Side-chain swaps in an antibody Fv against a Klebsiella ead/Ea22-like protein

The target was an ead/Ea22-like family protein from Klebsiella, possibly a single domain of it.

Target sequence: MTTDITELAQSLKAAAEKWQEAWGEYDKVEITIAEFIRAANQYESIVKDPANVLALVEALEKAQKRIAELENYAEAESAGADRAAEDSVYWMKRCKELESRTVKLPHRNLGHPKLFLLCPLPYYDAEDMEKALADAGIKVEAE

Starting Fv: VH: EVQLVESGGGLVQPGGSLRLSCAASGFTIGFKFIHWVRQAPGKGLEWVASIYPEVGMTYYADSVKGRFTISADTSKNTAYLQMNSLRAEDTAVYYCARLNDEPSFDYWGQGTLVTVSS VL: DIQMTQSPSSLSASVGDRVTITCRASQSIGNDLAWYQQKPGKAPKLLIYSASSLQSGVPSRFSGSRSGTDFTLTISSLQPEDFATYYCQQSYRLPLTFGQGTKVEIK

A model of the two together, with the target as the first chain:
């Protein structure tokens, strides 16, 4: 009958530890012969059944295979994360490059010759300004 | 049928060596204590040594400790008693016996005589 | 070490008699005591294990009992084939020890 592999592993571990402890206790005459035999029989009952040994070996093989699969997945995820980080750095540099672009201002008009004394304020010609923005690669929207 | 058959007994001089064998059939010796018990002529039974073959754990009576070695070969289903530095007081019939789970000696061999005399 | 003191060392009895052999352990051994029968020139034969349990194939006239550290082998009706030497043995702890033996002779 198939048993939960965790339960089998815990049972075998407990029996093996008891059996090994019994070796030391028996060597020091701290345990009775009957107690030693009982520990030995508990261990033997688990290990003499080939199905138990096979179940544990198969579970170990399956776990090792699964670990290898997860390691390959983790390696692939790590490589993808590195590429994403590289892309992020690229776009950050590109944004900073765009932020540093300059616009050359067109000629500043100083006022009309006949109205010079009455309106001395400088101004930029609209068409000249629109051209300067376009030459810098800046898109202008009309309202 | 469970059987134990001793062999290897004989006449040996004091200080000599002898190796006894205990061939088991009808059971596997791995998870069973196998013991040697001896009986001097006209005397009672004296436990000599034991082995638990699966682990190779051995134990000896004080009278033989350091001189005798018990061993087992599970592939041959046989236990052995190597007797060195033999003395006149080691003269006895040597039995091998299986200790069962009760524990008690449920099967004994026929015995093999060891005589230590000059 | 556990000493097993067996008594009597010998006895003579008639066929049909009730025979009692005693064995005392020097310390508690629970029920880990066995009785063996040995006939001249033969290996010992297990009669009683665990103080009071009869081994398979052994006649029911043999019985064992325990009171503390005192153990008794009883043959309820002695038969001619019961001429032998009887040993008790503790199997509680190493070193294993035997009683001195009781030789039963038929009158």
């Amino acid at each position: 009958m198939t048993t939960d592999i965790t339960e089998l592993a815990q049972s075998l571990k407990a029996a093996a530890e008891k059996w090994q402890e019994a070796w030391g206790e028996y060597d020091k005459v701290e345990i009775t012969i009957a107690e030693f035999i009982r520990a030995a029989n508990q261990y033997e009952s688990i290990v003499k059944d080939p199905a138990n040994v096979l179940a544990l070996v198969e579970a170990l093989e399956k776990a090792q295979k699964r670990i290898a699969e997860l390691e390959n997945y983790a390696e692939a995820e790590s490589a993808g994360a590195d590429r994403a980080a590289e892309d992020s750095v690229y776009w950050m540099k590109r944004c900073k490059e765009l932020e540093s672009r300059t616009v050359k201002l067109p000629h500043r008009n100083l006022g009309h010759p006949k109205l010079f004394l009455l309106c001395p304020l400088p101004y930029y010609d609209a068409e000249d300004m629109e051209k300067a923005l376009a030459d810098a690669g800046i898109k202008v929207e009309a309202e | 049928e469970v059987q134990l058959v001793e062999s290897g007994g004989g006449l040996v001089q004091p200080g000599g060596s002898l190796r006894l064998s205990c061939a088991a059939s009808g059971f596997t010796i791995g998870f069973k204590f196998i013991h040697w018990v001896r009986q001097a002529p006209g005397k009672g039974l004296e436990w000599v040594a034991s082995i638990y073959p699966e682990v190779g754990m051995t134990y000896y009576a004080d009278s033989v400790k350091g001189r005798f070695t018990i061993s087992a070969d599970t592939s041959k289903n046989t236990a052995y008693l190597q007797m060195n530095s033999l003395r006149a007081e080691d003269t006895a019939v040597y039995y091998c016996a299986r200790l069962n789970d009760e524990p008690s000696f449920d099967y004994w061999g026929q015995g093999t005589l060891v005589t230590v005399s000059s | 070490d556990i000493q097993m003191t067996q008594s009597p060392s010998s006895l003579s009895a008639s066929v049909g008699d009730r025979v009692t052999i005693t064995c005392r352990a020097s310390q508690s051994i629970g029920n880990d005591l066995a009785w063996y029968q040995q006939k001249p020139g033969k290996a010992p034969k297990l009669l009683i294990y665990s103080a009071s349990s009869l081994q398979s194939g052994v006649p029911s006239r043999f019985s064992g009992s325990r009171s503390g550290t005192d153990f008794t082998l009883t043959i309820s009706s002695l038969q001619p084939e019961d001429f032998a030497t009887y040993y008790c043995q503790q199997s509680y702890r190493l070193p294993l020890t035997f009683g001195q033996g009781t030789k039963v002779e038929i009158k």

The site comprised helical stretches at Trp19 to Lys28 and Ile33 to Glu44, and the loop between them. Numbering is sequential along each chain; antibody residues are labelled heavy or light, and all others are the target's. Every structure and outcome here was a model prediction, untested by experiment. Each design was built on and compared with the template, the best sequence up to that point.

Swapping heavy Val55 to Arg and light Leu94 to Ile enhanced predicted affinity. Heavy Arg55 lay against Trp19 and Trp23 as valine had, and its long, charged side chain may suit those rings. Light Ile94 kept Tyr26 but let go of Ile33. Elsewhere, heavy Tyr59 gained a hydrogen bond to Asp27 and heavy Tyr52 lost Ala40. Both swaps entered the template.

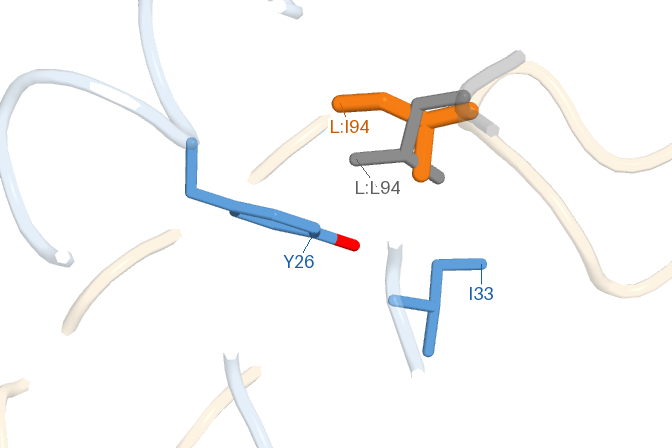
Light Leu94 to Ile beside Tyr26 and Ile33, with the old side chain gray, the new one orange and target residues blue. These views use one predicted model apiece and draw its polar contacts as dashes; the text follows the consensus of the predictions, so the two can differ.

With heavy Arg55 to Trp and light Ser91 to Val, binding was predicted to be much poorer. The tryptophan traded Trp23 for Tyr43, while light position 91 still only grazed Ile33. Heavy Phe33 lost Ile37 and heavy Tyr59 lost its packing against Asp27, suggesting that added bulk disturbed the fit.

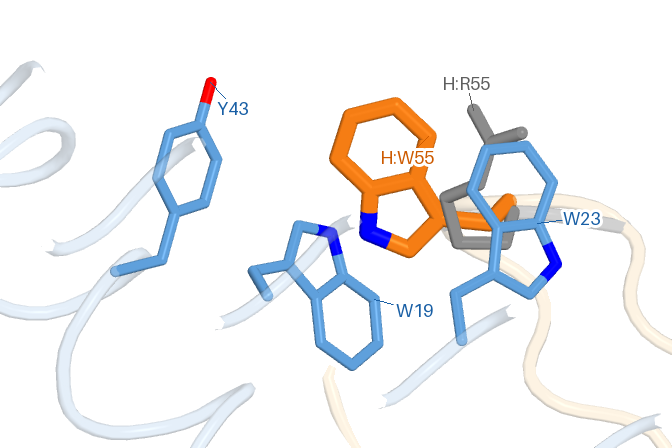
Heavy Arg55 to Trp with Trp19, Trp23 and Tyr43.

Benchmarked against the template, heavy Met57 to Phe with light Ile94 to Arg ranked about equally for predicted binding. Light Arg94 hydrogen-bonded to the backbone of Tyr26 and Asp27, but heavy Phe57 gave up Phe36 and heavy Tyr59 disengaged from Asp27. Gains and losses may have cancelled, and neither swap was kept.

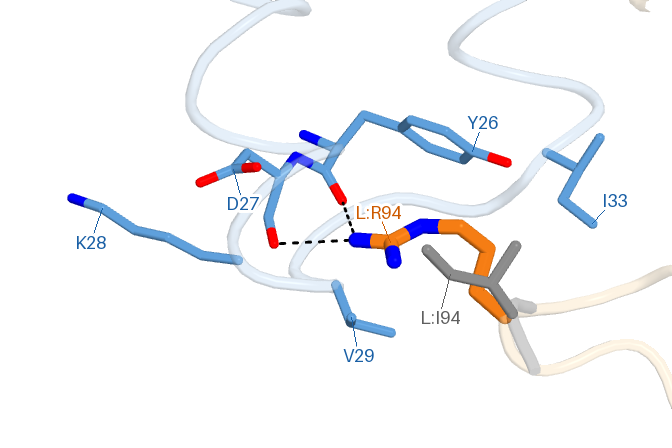
Light Ile94 to Arg with Tyr26, Asp27, Lys28, Val29 and Ile33.

Where heavy Phe33 went to Tyr and heavy Tyr59 to Trp, modelled affinity fell steeply. Heavy Tyr33 retained Tyr26, Phe36 and Ile37 and added a hydrogen bond to Tyr26. Heavy Trp59 still bonded to Asp27, though without packing against it. The contacts hardly explained such a drop; burying a hydroxyl among hydrophobic residues may have been costly.

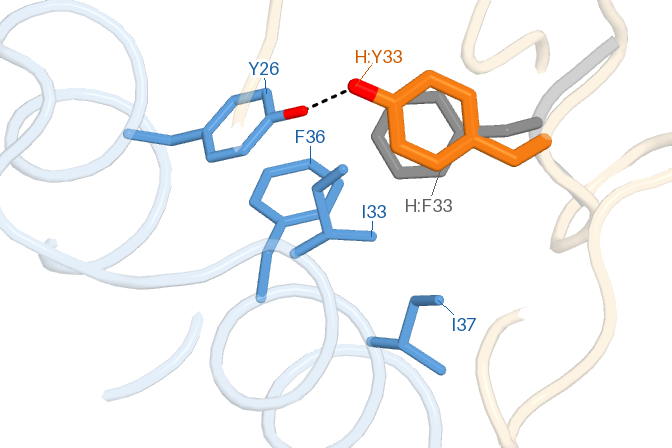
Heavy Phe33 to Tyr among Tyr26, Ile33, Phe36 and Ile37.

The design with heavy Phe31 to Met and light Tyr92 to Trp was a weaker predicted hit. Methionine held Glu44 but lost Tyr43, possibly for want of an aromatic ring. Light Trp92 preserved both the Thr32 contact and the backbone hydrogen bond with Ile33.

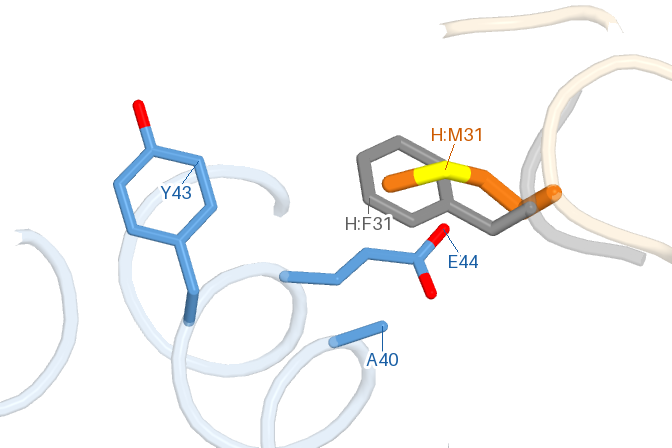
Heavy Phe31 to Met near Ala40, Tyr43 and Glu44.

Swapping heavy Leu99 to Lys and light Asp32 to Glu sharply reduced predicted affinity. The leucine had brushed Ile33 and Ile37, and the aspartate Ala34. The new complex could not be placed reliably, leaving no contacts to read, although a charge beside two isoleucines was a plausible liability.

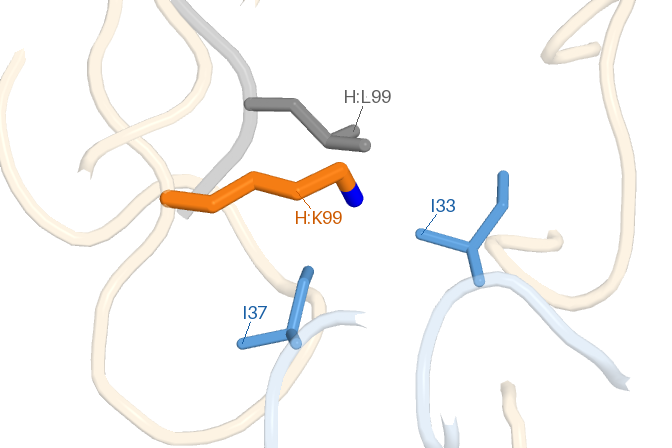
Heavy Leu99 to Lys with Ile33 and Ile37.

With heavy Tyr52 to Leu and heavy Tyr59 to Leu, binding was expected to be far poorer. No dependable pose emerged. The swaps removed one ring from Trp19 and Phe36 and another from Tyr26 and Asp27, and leucine could supply neither a flat face nor a side-chain hydrogen bond.

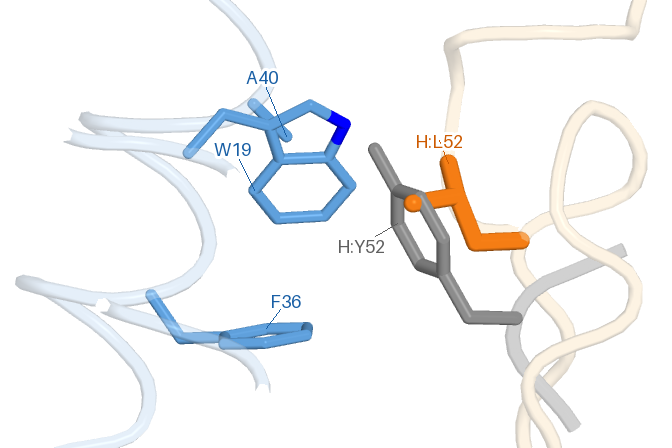
Heavy Tyr52 to Leu with Trp19, Phe36 and Ala40.

Against the template, heavy Tyr59 to Ile with light Tyr92 to Ser ranked far lower for predicted binding. Isoleucine reached Tyr26 but not Asp27. Serine kept the backbone bond with Ile33, which needs no particular side chain, but lost Thr32. Light Arg93 also left Val29, and new contacts from heavy Met57 and light Ile94 apparently did not compensate.

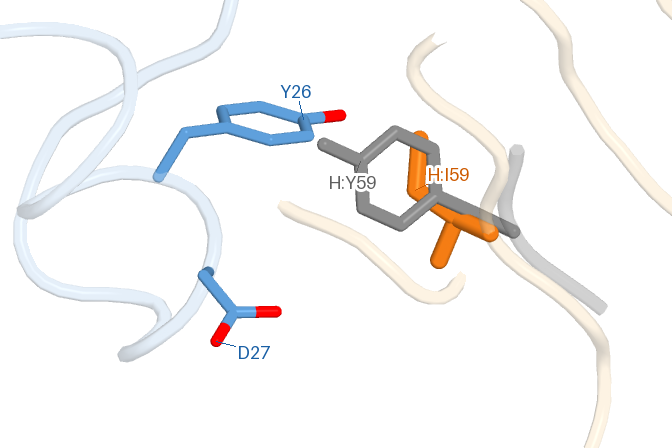
Heavy Tyr59 to Ile beside Tyr26 and Asp27.

Where heavy Tyr59 went to Ala and heavy Pro103 to Ala, computed affinity dropped a long way. Heavy Ala59 made no lasting contact, although heavy Met57 picked up Tyr26. Heavy Ala103 still met Ile33, so the missing tyrosine was the more visible loss, but proline's rigidity may also have mattered.

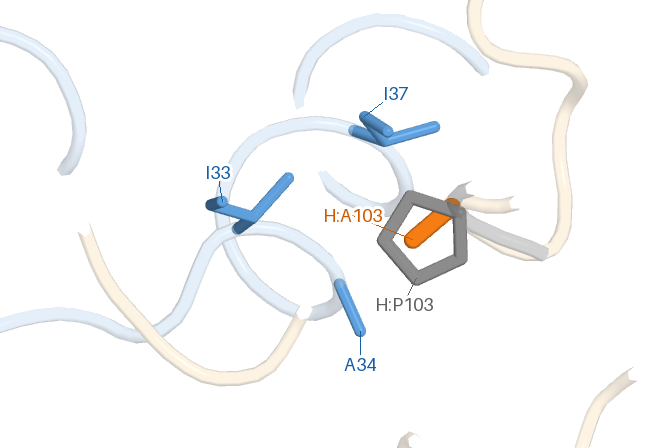
Heavy Pro103 to Ala near Ile33, Ala34 and Ile37.

The design with light Gly30 to Ser and light Arg93 to Ser was a weaker hit in the model. Light position 30 stayed clear of the target. The arginine had rested on Val29, whereas serine, probably too short, only skimmed Val29 and Ile33.

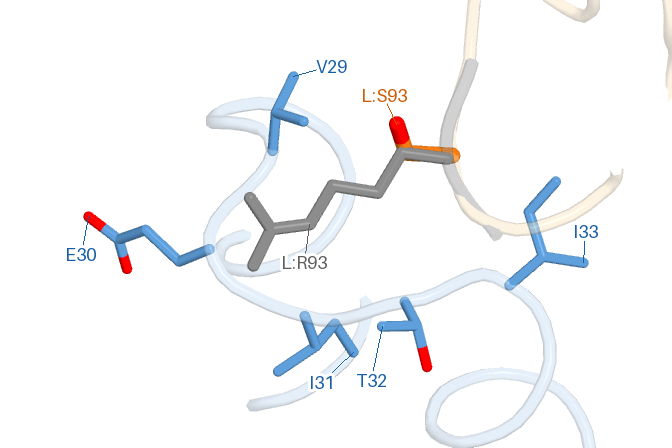
Light Arg93 to Ser alongside Val29, Glu30, Ile31, Thr32 and Ile33.

Swapping heavy Phe31 to Arg and heavy Arg55 to Trp greatly reduced predicted affinity. Heavy Arg31 formed a salt bridge with Glu44, but lost Tyr43 and approached the like-charged Lys48. Heavy Trp55 touched both target tryptophans, yet heavy Tyr52 lost Trp19 and heavy Tyr59 its bond to Asp27. As before, tryptophan here coincided with loosened contacts elsewhere.

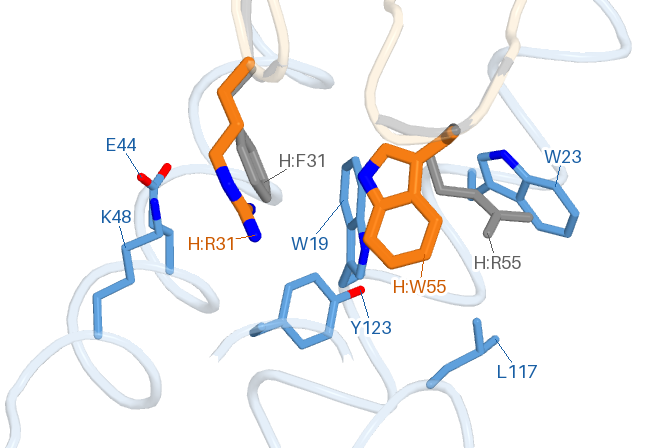
Heavy Arg55 to Trp and heavy Phe31 to Arg, with the old binder overlaid on the new pose, among Trp19, Trp23, Glu44, Lys48, Leu117 and Tyr123.

With heavy Phe33 to Val and heavy Tyr59 to His, binding was predicted to be poorer. Valine lost Ile37 and scarcely reached Tyr26 and Phe36, probably underfilling that hydrophobic patch. Histidine stayed on Tyr26 and hydrogen-bonded to the backbone of Tyr26 and Asp27, but no longer packed against Asp27. Heavy Arg55 also lost Trp19.

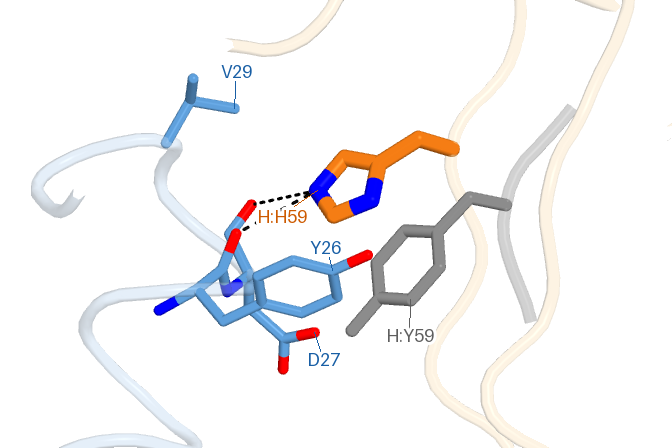
Heavy Tyr59 to His with Tyr26, Asp27 and Val29.

Benchmarked against the template, heavy Pro103 to Ser with light Tyr92 to Asn ranked lower for predicted binding. Both positions kept their links to Ile33, but light Asn92 lost Thr32 and heavy Asp101 stopped packing against Ile37. Small polar side chains seemed to cover this surface less well.

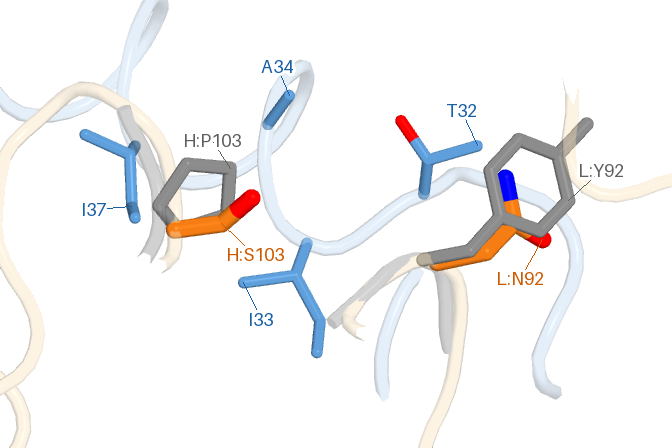
Heavy Pro103 to Ser and light Tyr92 to Asn with Thr32, Ile33, Ala34 and Ile37.

Where heavy Tyr52 went to Phe and heavy Arg55 to Ala, modelled affinity slipped. Phenylalanine held Trp19 and Phe36 and added Ala40. Alanine kept Trp23 but lost Trp19, presumably being too short to span both rings. Packing also lapsed between heavy Tyr59 and Asp27, and between light Leu96 and Ile33.

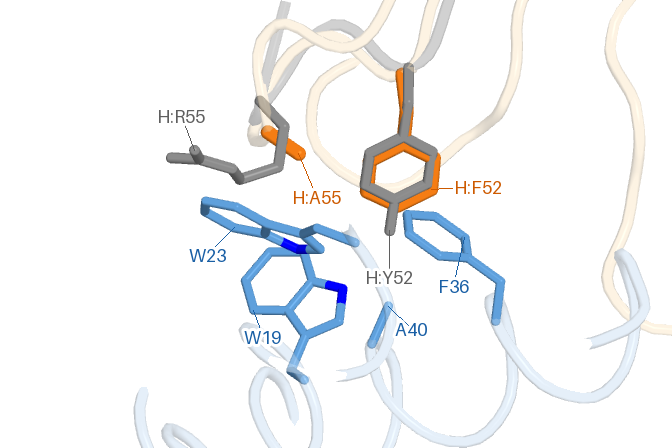
Heavy Tyr52 to Phe and heavy Arg55 to Ala with Trp19, Trp23, Phe36 and Ala40.

The design with light Ile94 to Arg and light Leu96 to Val was a stronger predicted hit. Where isoleucine had met only Tyr26, arginine lay along Tyr26, Asp27 and Val29 and bonded to the backbone of the first two, suiting the exposed carbonyls typical of a helix end. Light Val96 largely withdrew from Ile33, while light Arg93 gained Thr32 and a bond to the Val29 backbone, and heavy Met57 gained Tyr26. Unlike in the earlier light Arg94 design, heavy Tyr59 kept Asp27. Both swaps joined the template, their separate contributions unresolved.

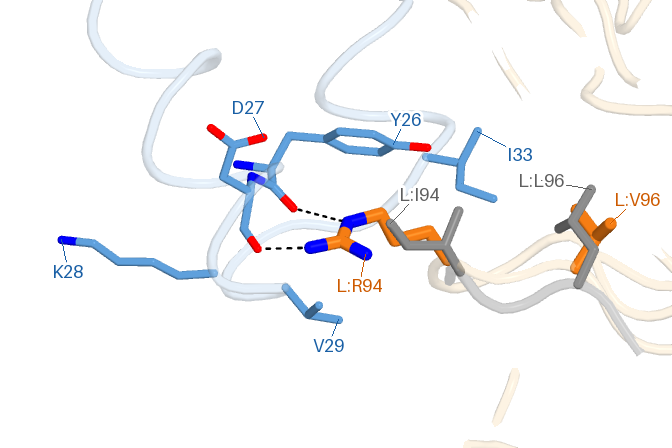
Light Ile94 to Arg and light Leu96 to Val with Tyr26, Asp27, Lys28, Val29 and Ile33.

Swapping heavy Tyr52 to Phe and heavy Met57 to Phe was about neutral for predicted affinity. Heavy Phe52 retained Trp19 and Phe36, and heavy Phe57 retained Trp23 and Phe36 while losing Tyr26. The hydroxyl of heavy Tyr52 thus looked dispensable, which pointed to heavy Ala55 as the likelier cause of the earlier decline. The template stood.

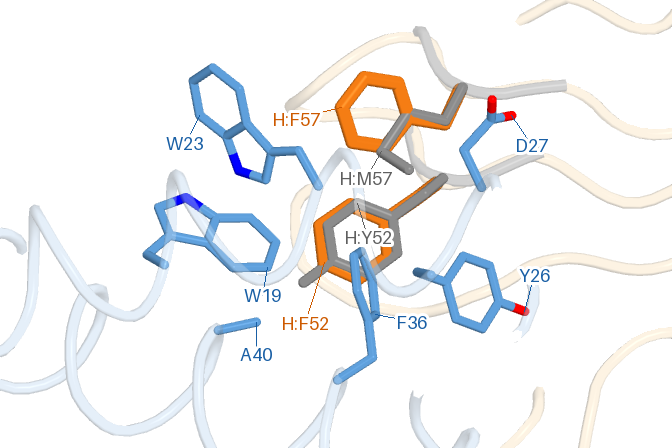
Heavy Met57 to Phe and heavy Tyr52 to Phe with Trp19, Trp23, Tyr26, Asp27, Phe36 and Ala40.

The best design carried heavy Val55 to Arg, light Leu94 to Arg and light Leu96 to Val. It was predicted to bind far better than the start, with moderate confidence in the modelled interface.

Final Fv: VH: EVQLVESGGGLVQPGGSLRLSCAASGFTIGFKFIHWVRQAPGKGLEWVASIYPERGMTYYADSVKGRFTISADTSKNTAYLQMNSLRAEDTAVYYCARLNDEPSFDYWGQGTLVTVSS VL: DIQMTQSPSSLSASVGDRVTITCRASQSIGNDLAWYQQKPGKAPKLLIYSASSLQSGVPSRFSGSRSGTDFTLTISSLQPEDFATYYCQQSYRRPVTFGQGTKVEIK

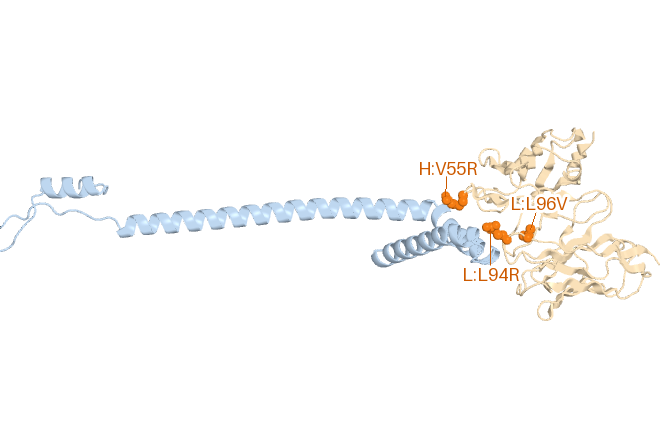
The whole final complex, with the target pale blue, the binder pale orange and side chains that differ from the start as orange spheres.

Because swaps came in pairs, single-position preferences remained inferences. On the helices, the predictions favored heavy Phe33 against Tyr26, Phe36 and Ile37, Tyr or Phe at heavy 52 against Trp19 and Phe36, heavy Arg55 across Trp19 and Trp23, and Met or Phe at heavy 57. They favored retaining heavy Phe31 by Glu44, heavy Pro103 on Ile33 and heavy Tyr59 on Tyr26 and Asp27; heavy Asp101, bonded to Asn41, was never varied. Around the loop, they favored light Tyr92 on Thr32 and arginines at light 93 and 94 bonding to target backbone, alongside light Val96. They disfavored designs that replaced heavy Tyr59, put Trp or Ala at heavy 55, shrank the aromatic contacts, or brought positive charge near Ile33, Ile37 or Lys48.